Mutating a minibinder against a Bacteroidaceae DUF4907 domain-containing protein

The target is a DUF4907 domain-containing protein from Bacteroidaceae.

Target sequence: MKQTHQASTGILLLMSLCLCFCTGRKMQDRQQLFTCSPFPTAQGYGYVILQGSDTLIYQPFIPAIGGRRTFPTETQAKNTGQLVVQKLSEGKSPTLTREEVQNCLNKNSH

Starting binder sequence: QIELLSKEEQDEFNLRLLREIIKFAKEQGKPLKNALDVQFFAQEYLEKKGKLDKEKMVKYVSKQTGMSKKDVSDIVELYIKNYKEFKKEKQQ

Folding the sequences together gives this model.
């Protein structure tokens, strides 16, 4: 089974390894790539979830803990939004538990 | 009282609902504010009360998030619609 198409193995690795690389088509696991962008708010930081150039979810407040509390640092907002993106890329629930949010806050290195 | 989803079913439902949220956001031409947080508190309400009462769920989520009932309402409506459809499908 060797040498049928070495490109086939490379294509599978590229699809699994290069999730951020856009093909520009409806090959859709790539067009479904979500990214996180932190942003400043009046009281701290939030994040947005993007699909391509589209901003789909605008999250100015810390999820799951209630109230209108913002992330104290940009790094906390980025880490939390990146966990959402990671879960989406793994086909897991994107809804964070309170424990997951707290862990992201505890990793609050600048 | 609504029977709650299993952990595996809940994960599957959350992903399905996210796709519907994204579709709705694209149809609206604007991002949905705090959409996953609204989903979180909608699920919490259902777990605590066992009911899919839109008005009460909207009130609870609005209180928990500090969002207006208007901002919460569309996402809660998506939650309830999709939860009912999901439960119906899993009864097969």
């Amino acid at each position: 089974m060797k040498q049928t198409h070495q490109a086939s193995t490379g294509i599978l690795l590229l699809m699994s390894l290069c999730l951020c690389f856009c093909t520009g088509r409806k090959m859709q696991d790539r067009q479904q790539l979500f990214t996180c962008s932190p942003f400043p708010t009046a009281q701290g930081y939030g994040y947005v979830i993007l699909q391509g150039s589209d901003t789909l979810i605008y999250q100015p407040f810390i999820p799951a803990i209630g109230g209108r509390r913002t992330f104290p640092t940009e790094t906390q907002a980025k880490n939390t939004g990146q966990l959402v993106v990671q879960k989406l890329s793994e086909g897991k629930s994107p809804t964070l538990t309170r424990e997951e949010v707290q862990n992201c806050l505890n990793k609050n290195s600048h | 009282q609504i029977e709650l989803l299993s952990k595996e079913e809940q994960d599957e439902f959350n992903l399905r609902l996210l796709r519907e949220i994204i579709k709705f956001a694209k149809e609206q031409g604007k991002p949905l504010k705090n959409a996953l947080d609204v989903q979180f508190f909608a699920q919490e309400y259902l777990e605590k009360k066992g009911k899919l009462d839109k008005e009460k769920m909207v009130k609870y989520v609005s209180k928990q998030t500090g969002m207006s009932k208007k901002d919460v309402s569309d996402i809660v409506e998506l939650y309830i619609k999709n939860y009912k459809e999901f439960k119906k499908e899993k009864q097969q």

All structures and binding changes here are computed predictions, not laboratory measurements.

Design 1 mutates the starting binder, the initial template, with Asp11 to Ser and Phe40 to Glu. Asp11, in the first helix, rests against target Ser93, while Phe40, in the second, lies on target Ala64, Thr95 and Arg98. Predicted binding versus the template: much weaker. The model cannot place this binder reliably. Exchanging a broad aromatic face for a carboxylate may cost more than a charge near Arg98 can repay, though either mutation could be responsible.

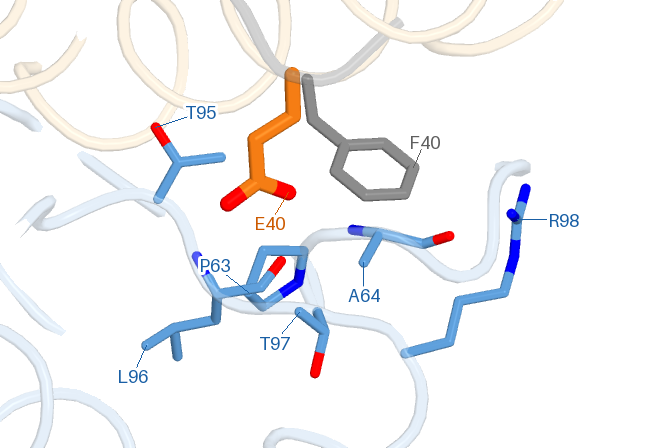
Phe40 to Glu, overlaid on the template's pose near target Ala64, Thr95 and Arg98, with the old side chain gray, the new one orange and target residues blue. The close-ups each come from a single predicted structure, whose polar contacts are dashed; the discussion ignores those that don't recur across predictions.

Design 2 changes the same positions, Asp11 to Asn beside target Ser93 and Phe40 to Leu over target Ala64, Thr95 and Arg98. Relative to the template, the pair greatly weakens the predicted association. Again no dependable binding mode emerges. Asn keeps the shape of Asp and Leu keeps a nonpolar surface, so the charge at 11, the ring at 40, or both may matter.

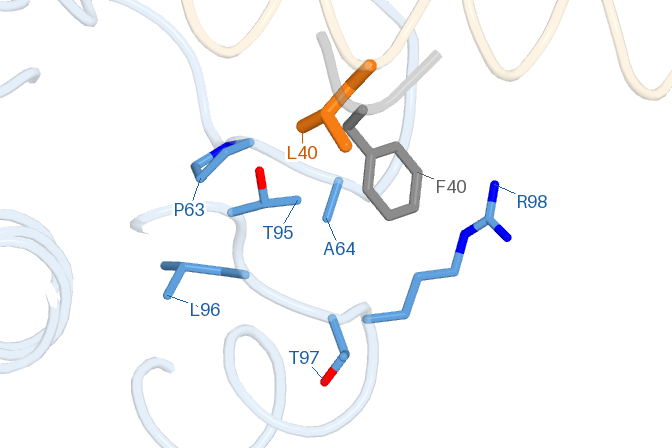
Phe40 to Leu, with target Pro63, Ala64, Thr95 and Arg98.

Design 3 combines Arg19 to Phe, Phe41 to Tyr and Ala42 to Ser. Only Phe41 has steady target contacts, against loop residues Ala64 and Gly66. The verdict on this variant is strongly destabilizing for predicted binding, and its placement is uncertain. A hydroxyl on the ring might crowd the target loop, but the other mutations could also disturb the binder's own helices.

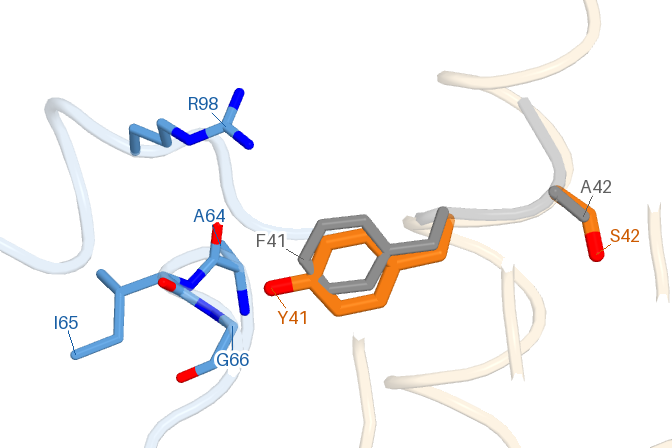
Phe41 to Tyr and Ala42 to Ser, overlaid on the template's pose beside target Ala64, Ile65 and Gly66.

Design 4 pairs Ala25 to Thr with Phe41 to Tyr. Ala25 grazes target Leu56, and Phe41 covers target Ala64 and Gly66. The predicted outcome is a large loss of affinity, without a trustworthy model of the complex. Tyr41 has now fared badly with different partners, which raises suspicion of it, although a branched Thr also suits a helix less well than Ala.

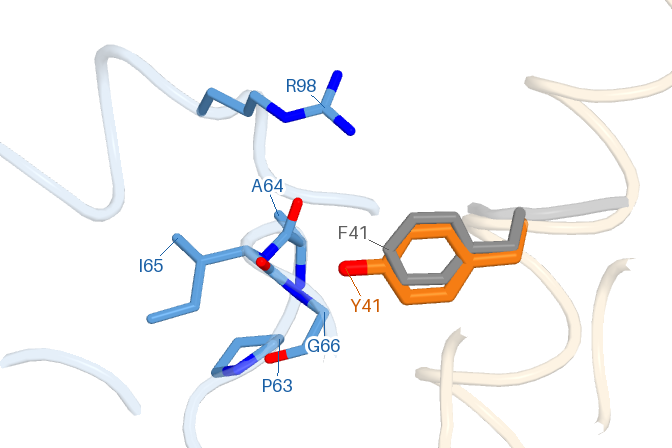
Phe41 to Tyr, overlaid on the template's pose near target Ala64, Gly66 and Arg98.

Design 5 carries Pro31 to Leu and Phe40 to Ala. Pro31, in the loop after the first helix, sits on target strand residues Thr55, Leu56 and Tyr58; Phe40 meets target Ala64, Thr95 and Arg98. Compared with the template, its predicted binding is judged far worse, and no convincing arrangement is found. Ala removes the ring and Leu loosens a loop that proline restrains, so two separate patches may suffer.

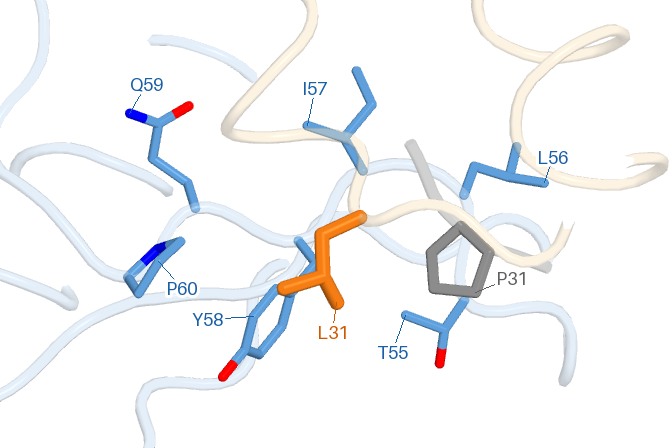
Pro31 to Leu, overlaid on the template's pose along target Thr55, Leu56 and Tyr58.

Design 6 brings together Lys33 to Tyr, Leu36 to Asn and Phe41 to Tyr. On the target, Lys33 contacts Tyr58 and Pro60, Leu36 contacts Ile57 and Pro94, and Phe41 contacts Ala64 and Gly66. Against the template, modelled binding is much weaker. The docking is too uncertain to read contacts from. A polar amide probably suits Ile57 and Pro94 poorly, but the recurring Tyr41 clouds that inference.

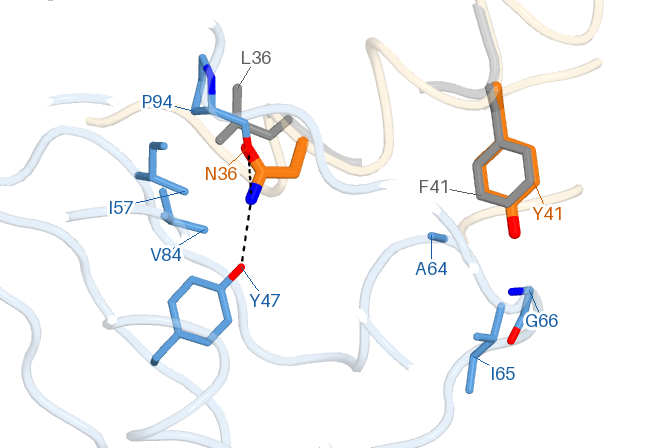
Leu36 to Asn and Phe41 to Tyr, with target Ile57, Ala64, Gly66 and Pro94.

Design 7 makes Pro31 to Lys and Gln64 to Glu. Pro31 lies across target Thr55, Leu56 and Tyr58, and binder Gln64, in the third helix, shares a backbone hydrogen bond with target Gly67. These mutations weaken the predicted association relative to the template. Lys31 only brushes Thr55, while Glu64 keeps the backbone bond. Binder Leu18 and Ile22 lose target Leu88 and Phe34, respectively, and binder Lys26 trades its hydrogen bond to target Gln51 for a salt bridge with Asp54. Losing the proline's compact fit is a plausible cause, though the new charge at 64 may contribute.

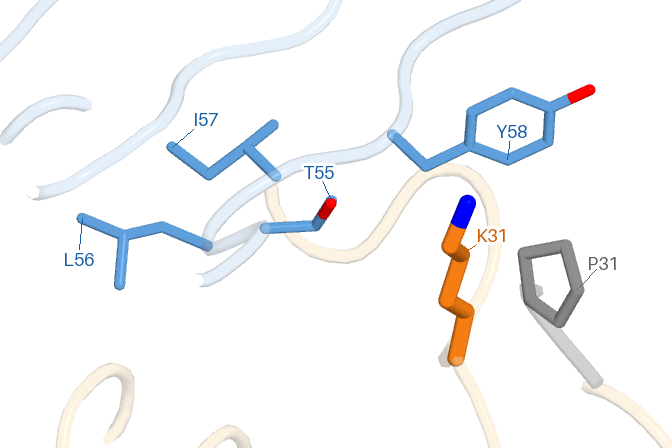
Pro31 to Lys, beside target Thr55, Leu56 and Tyr58.

Design 8 introduces Asn14 to Val, Leu32 to Met and Leu36 to Ala. Asn14 hydrogen bonds to target Ser93, Leu32 pairs its backbone with target Leu56 and Tyr58, and Leu36 leans on target Ile57 and Pro94. The verdict is destabilizing for computed binding. Val14 touches Ser93 and Pro94 but loses the hydrogen bond, Met32 merely skims Tyr58, and Ala36 hardly reaches Ile57 and Gln59. Binder Leu18, Ile22 and Lys26 shift as in design 7. The lost polar bonds and the smaller side chain at 36 could each play a part.

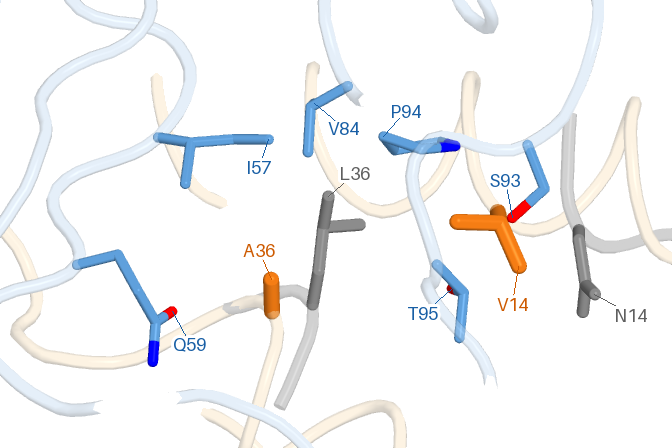
Asn14 to Val and Leu36 to Ala, with target Ile57, Gln59, Ser93 and Pro94.

Design 9 has Asp11 to His, at the contact with target Ser93, and Pro31 to Ser, at the contact with target Thr55, Leu56 and Tyr58. The prediction is a large loss of affinity, with no well-defined complex. His removes a negative charge near target Lys92, and Ser offers the strand little nonpolar surface. Both positions have featured in earlier losses, so blame cannot be assigned.

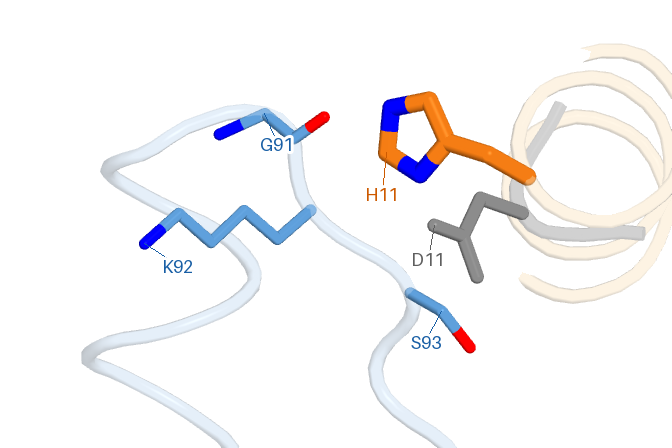
Asp11 to His, overlaid on the template's pose near target Gly91, Lys92 and Ser93.

Design 10 consists of Ile22 to Met and Pro31 to Ala. Ile22 touches target Phe34 and Leu56, close to where Pro31 meets Thr55, Leu56 and Tyr58. Its modelled binding is judged far worse than the template's, and the binder's position is unresolved. Leu, Lys, Ser and Ala at 31 have all accompanied losses, suggesting that the proline ring itself matters, although Met22 is not cleared.

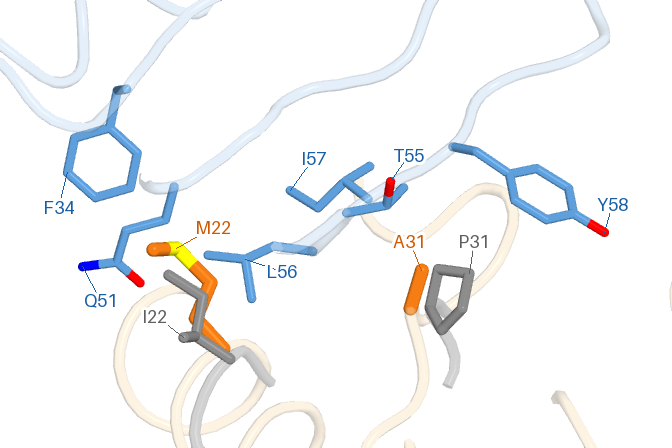
Pro31 to Ala and Ile22 to Met, with target Phe34, Thr55, Leu56 and Tyr58.

Design 11 applies Leu15 to Thr, Asn34 to Val and Thr65 to Leu. Leu15 lies against target Gly91, Lys92 and Pro94. Asn34 hydrogen bonds to target Gln59 and, backbone to backbone, to Tyr58, and also touches Pro60. Thr65 just reaches target Gly67 and Arg68. Expected binding versus the template: much weaker. With no credible placement, the cause is open. Thr may be too short to cover the target loop, and Val may fit the binder's turn into its second helix poorly.

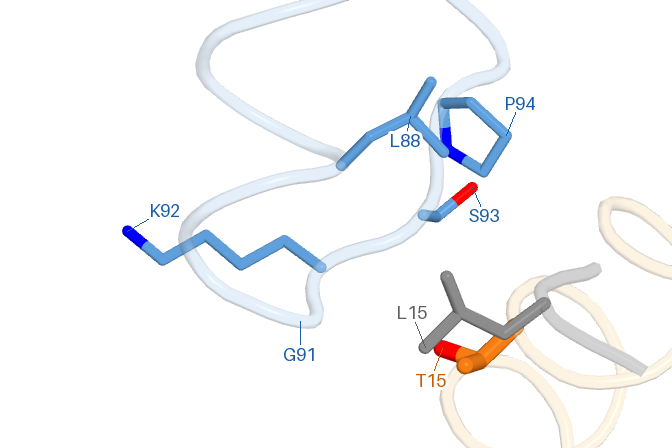
Leu15 to Thr, overlaid on the template's pose near target Gly91, Lys92 and Pro94.

Design 12 contains Glu8 to Lys, Leu32 to Pro and Lys33 to Pro. Glu8 has no steady target contact, Leu32 makes backbone hydrogen bonds with target Leu56 and Tyr58, and Lys33 rests on target Tyr58 and Pro60. Relative to the template, the set strengthens the predicted association. Pro32 gives up the backbone bonds and lies against Thr55, Pro33 lightly touches Tyr58, and Lys8 stays clear of the target. Binder Leu18 moves from target Leu88 and Pro94 to Leu56 and Ile57, and binder Leu15 loses Gly91. Binder Lys26 gains a salt bridge with target Asp54, but so it did in designs 7 and 8. The contacts alone do not explain the gain; consecutive prolines may stiffen the loop in a useful shape. All three mutations are carried into the new template.

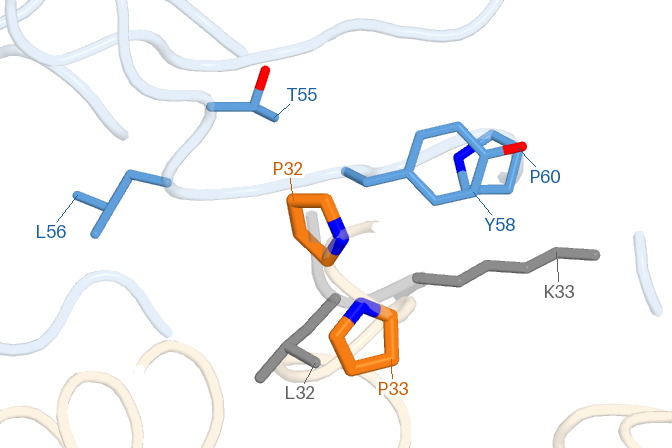
Leu32 to Pro and Lys33 to Pro, along target Thr55, Leu56, Tyr58 and Pro60.

Design 13 adds Gln28 to Asn and Leu46 to Tyr, at positions without lasting target contact. The verdict is roughly neutral for predicted binding. Neither new side chain engages the target, which probably explains the indifference. The template remains design 12.

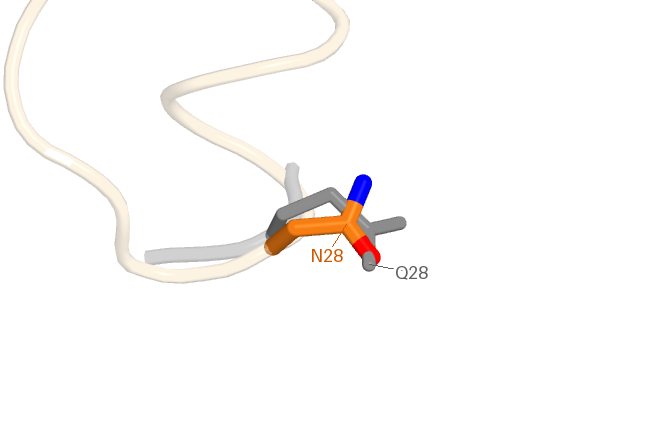
Gln28 to Asn, with no target residue near enough to draw.

Design 14 makes Ile22 to Lys and Asn34 to Ser. In the current template, Ile22 touches target Leu56 and Asn34 touches target Pro60. The predicted outcome is a gain of affinity. Lys22 keeps the Leu56 contact, hydrogen bonds to target Gln51, and lies along Asp54, forming a salt bridge with it. Ser34 restores the backbone hydrogen bond to target Tyr58. Binder Pro31 regains Thr55 and Tyr58, and binder Leu18 regains Pro94. Lysine seems suited to this site, with a hydrocarbon stem for the leucine and a charged tip for its polar neighbors, though Ser34 may share the credit. This design becomes the template.

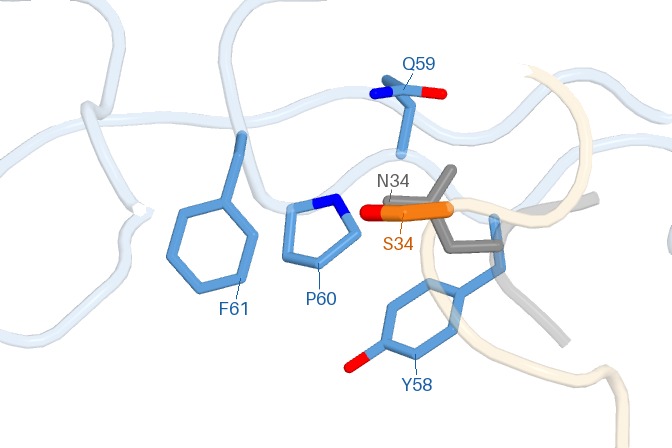
Asn34 to Ser, beside target Tyr58, Gln59 and Pro60.

Design 15 pairs Lys22 to Ser with Gln64 to Glu. Lys22 engages target Gln51, Asp54 and Leu56, and binder Gln64 bonds through its backbone to target Gly67. Compared with the template, predicted binding is judged worse. Ser22 loses the hydrogen bond and salt bridge, retaining only glancing contact with Thr55 and Leu56. Glu64 keeps its backbone bond, and binder Leu15 slides from target Ser93 to Gly91. Ser is probably too short to replace Lys, but Glu64 also appeared in the loss of design 7. Neither mutation is kept.

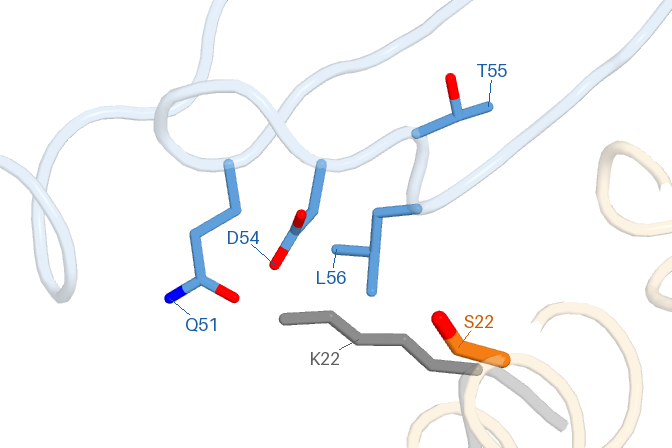
Lys22 to Ser, with target Gln51, Asp54, Thr55 and Leu56.

Design 16 introduces Asn14 to Asp and Glu27 to Lys. Asn14 touches and hydrogen bonds to target Ser93, while Glu27 makes no steady contact. Predicted binding versus the template: stronger. Asp14 preserves both interactions, and Lys27 stays off the target. Binder Asp11 now rests on target Lys92 and hydrogen bonds to the Ser93 backbone, binder Leu15 moves from Ser93 to Gly91, and binder Phe40 loses Thr95. A carboxylate may be a better acceptor for Ser93 and may favor the nearby Lys92, although a longer-range charge effect of Lys27 is also possible. Both mutations are kept.

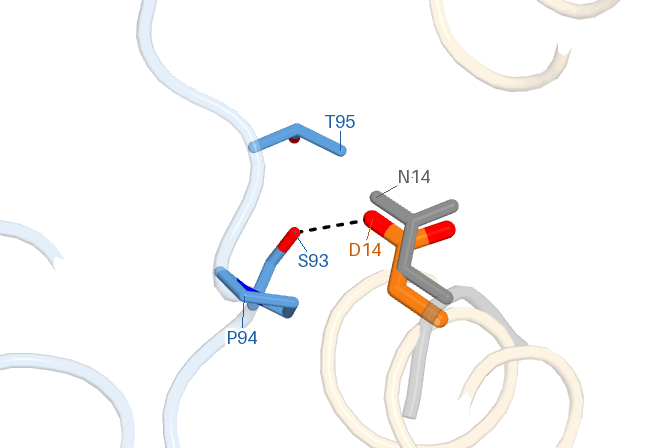
Asn14 to Asp, with target Ser93, Pro94 and Thr95.

Design 16 is the best overall, with a confidently modelled interface and far better predicted binding than the start. It carries Glu8 to Lys, Asn14 to Asp, Ile22 to Lys, Glu27 to Lys, Leu32 to Pro, Lys33 to Pro and Asn34 to Ser.

Final binder sequence: QIELLSKKEQDEFDLRLLREIKKFAKKQGKPPPSALDVQFFAQEYLEKKGKLDKEKMVKYVSKQTGMSKKDVSDIVELYIKNYKEFKKEKQQ

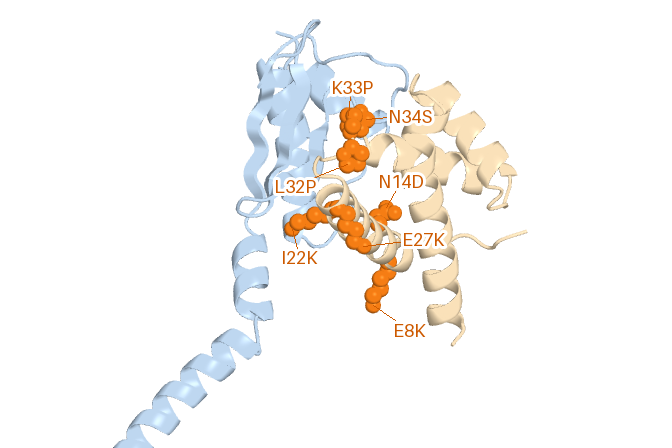
The final complex, target pale blue and binder pale orange, with side chains that differ from the start as orange spheres.

Since every design changed several residues, this target's preferences are inferred from combinations. Along the binder's first helix, the predictions favor Asp at 11 and 14 facing target Lys92 and Ser93, Leu at 15 and 18 against the Gly91–Lys92 loop and Leu56, and long, positive Lys at 22 and 26 reaching Asp54. Along the target strand from Thr55 to Tyr58, they favor prolines at binder positions 31 to 33, followed by Ser34 with its backbone bond to Tyr58.

On the second helix, they favor nonpolar Leu36 against target Ile57 and Pro94, and Phe40 and Phe41 over Ala64, Arg98 and Gly66. Binder Asp37, hydrogen bonding to target Gln59 and Ala64, Gln39 against Thr95, and Glu44, salt bridging to Arg98, also contribute contacts but were never varied. Binder Gln64 holds target Gly67 through its backbone. The predictions argue against replacing Asp11, Pro31 or Phe40, adding a hydroxyl to Phe41, making position 36 small or polar, shortening Lys22, or putting Glu at 64.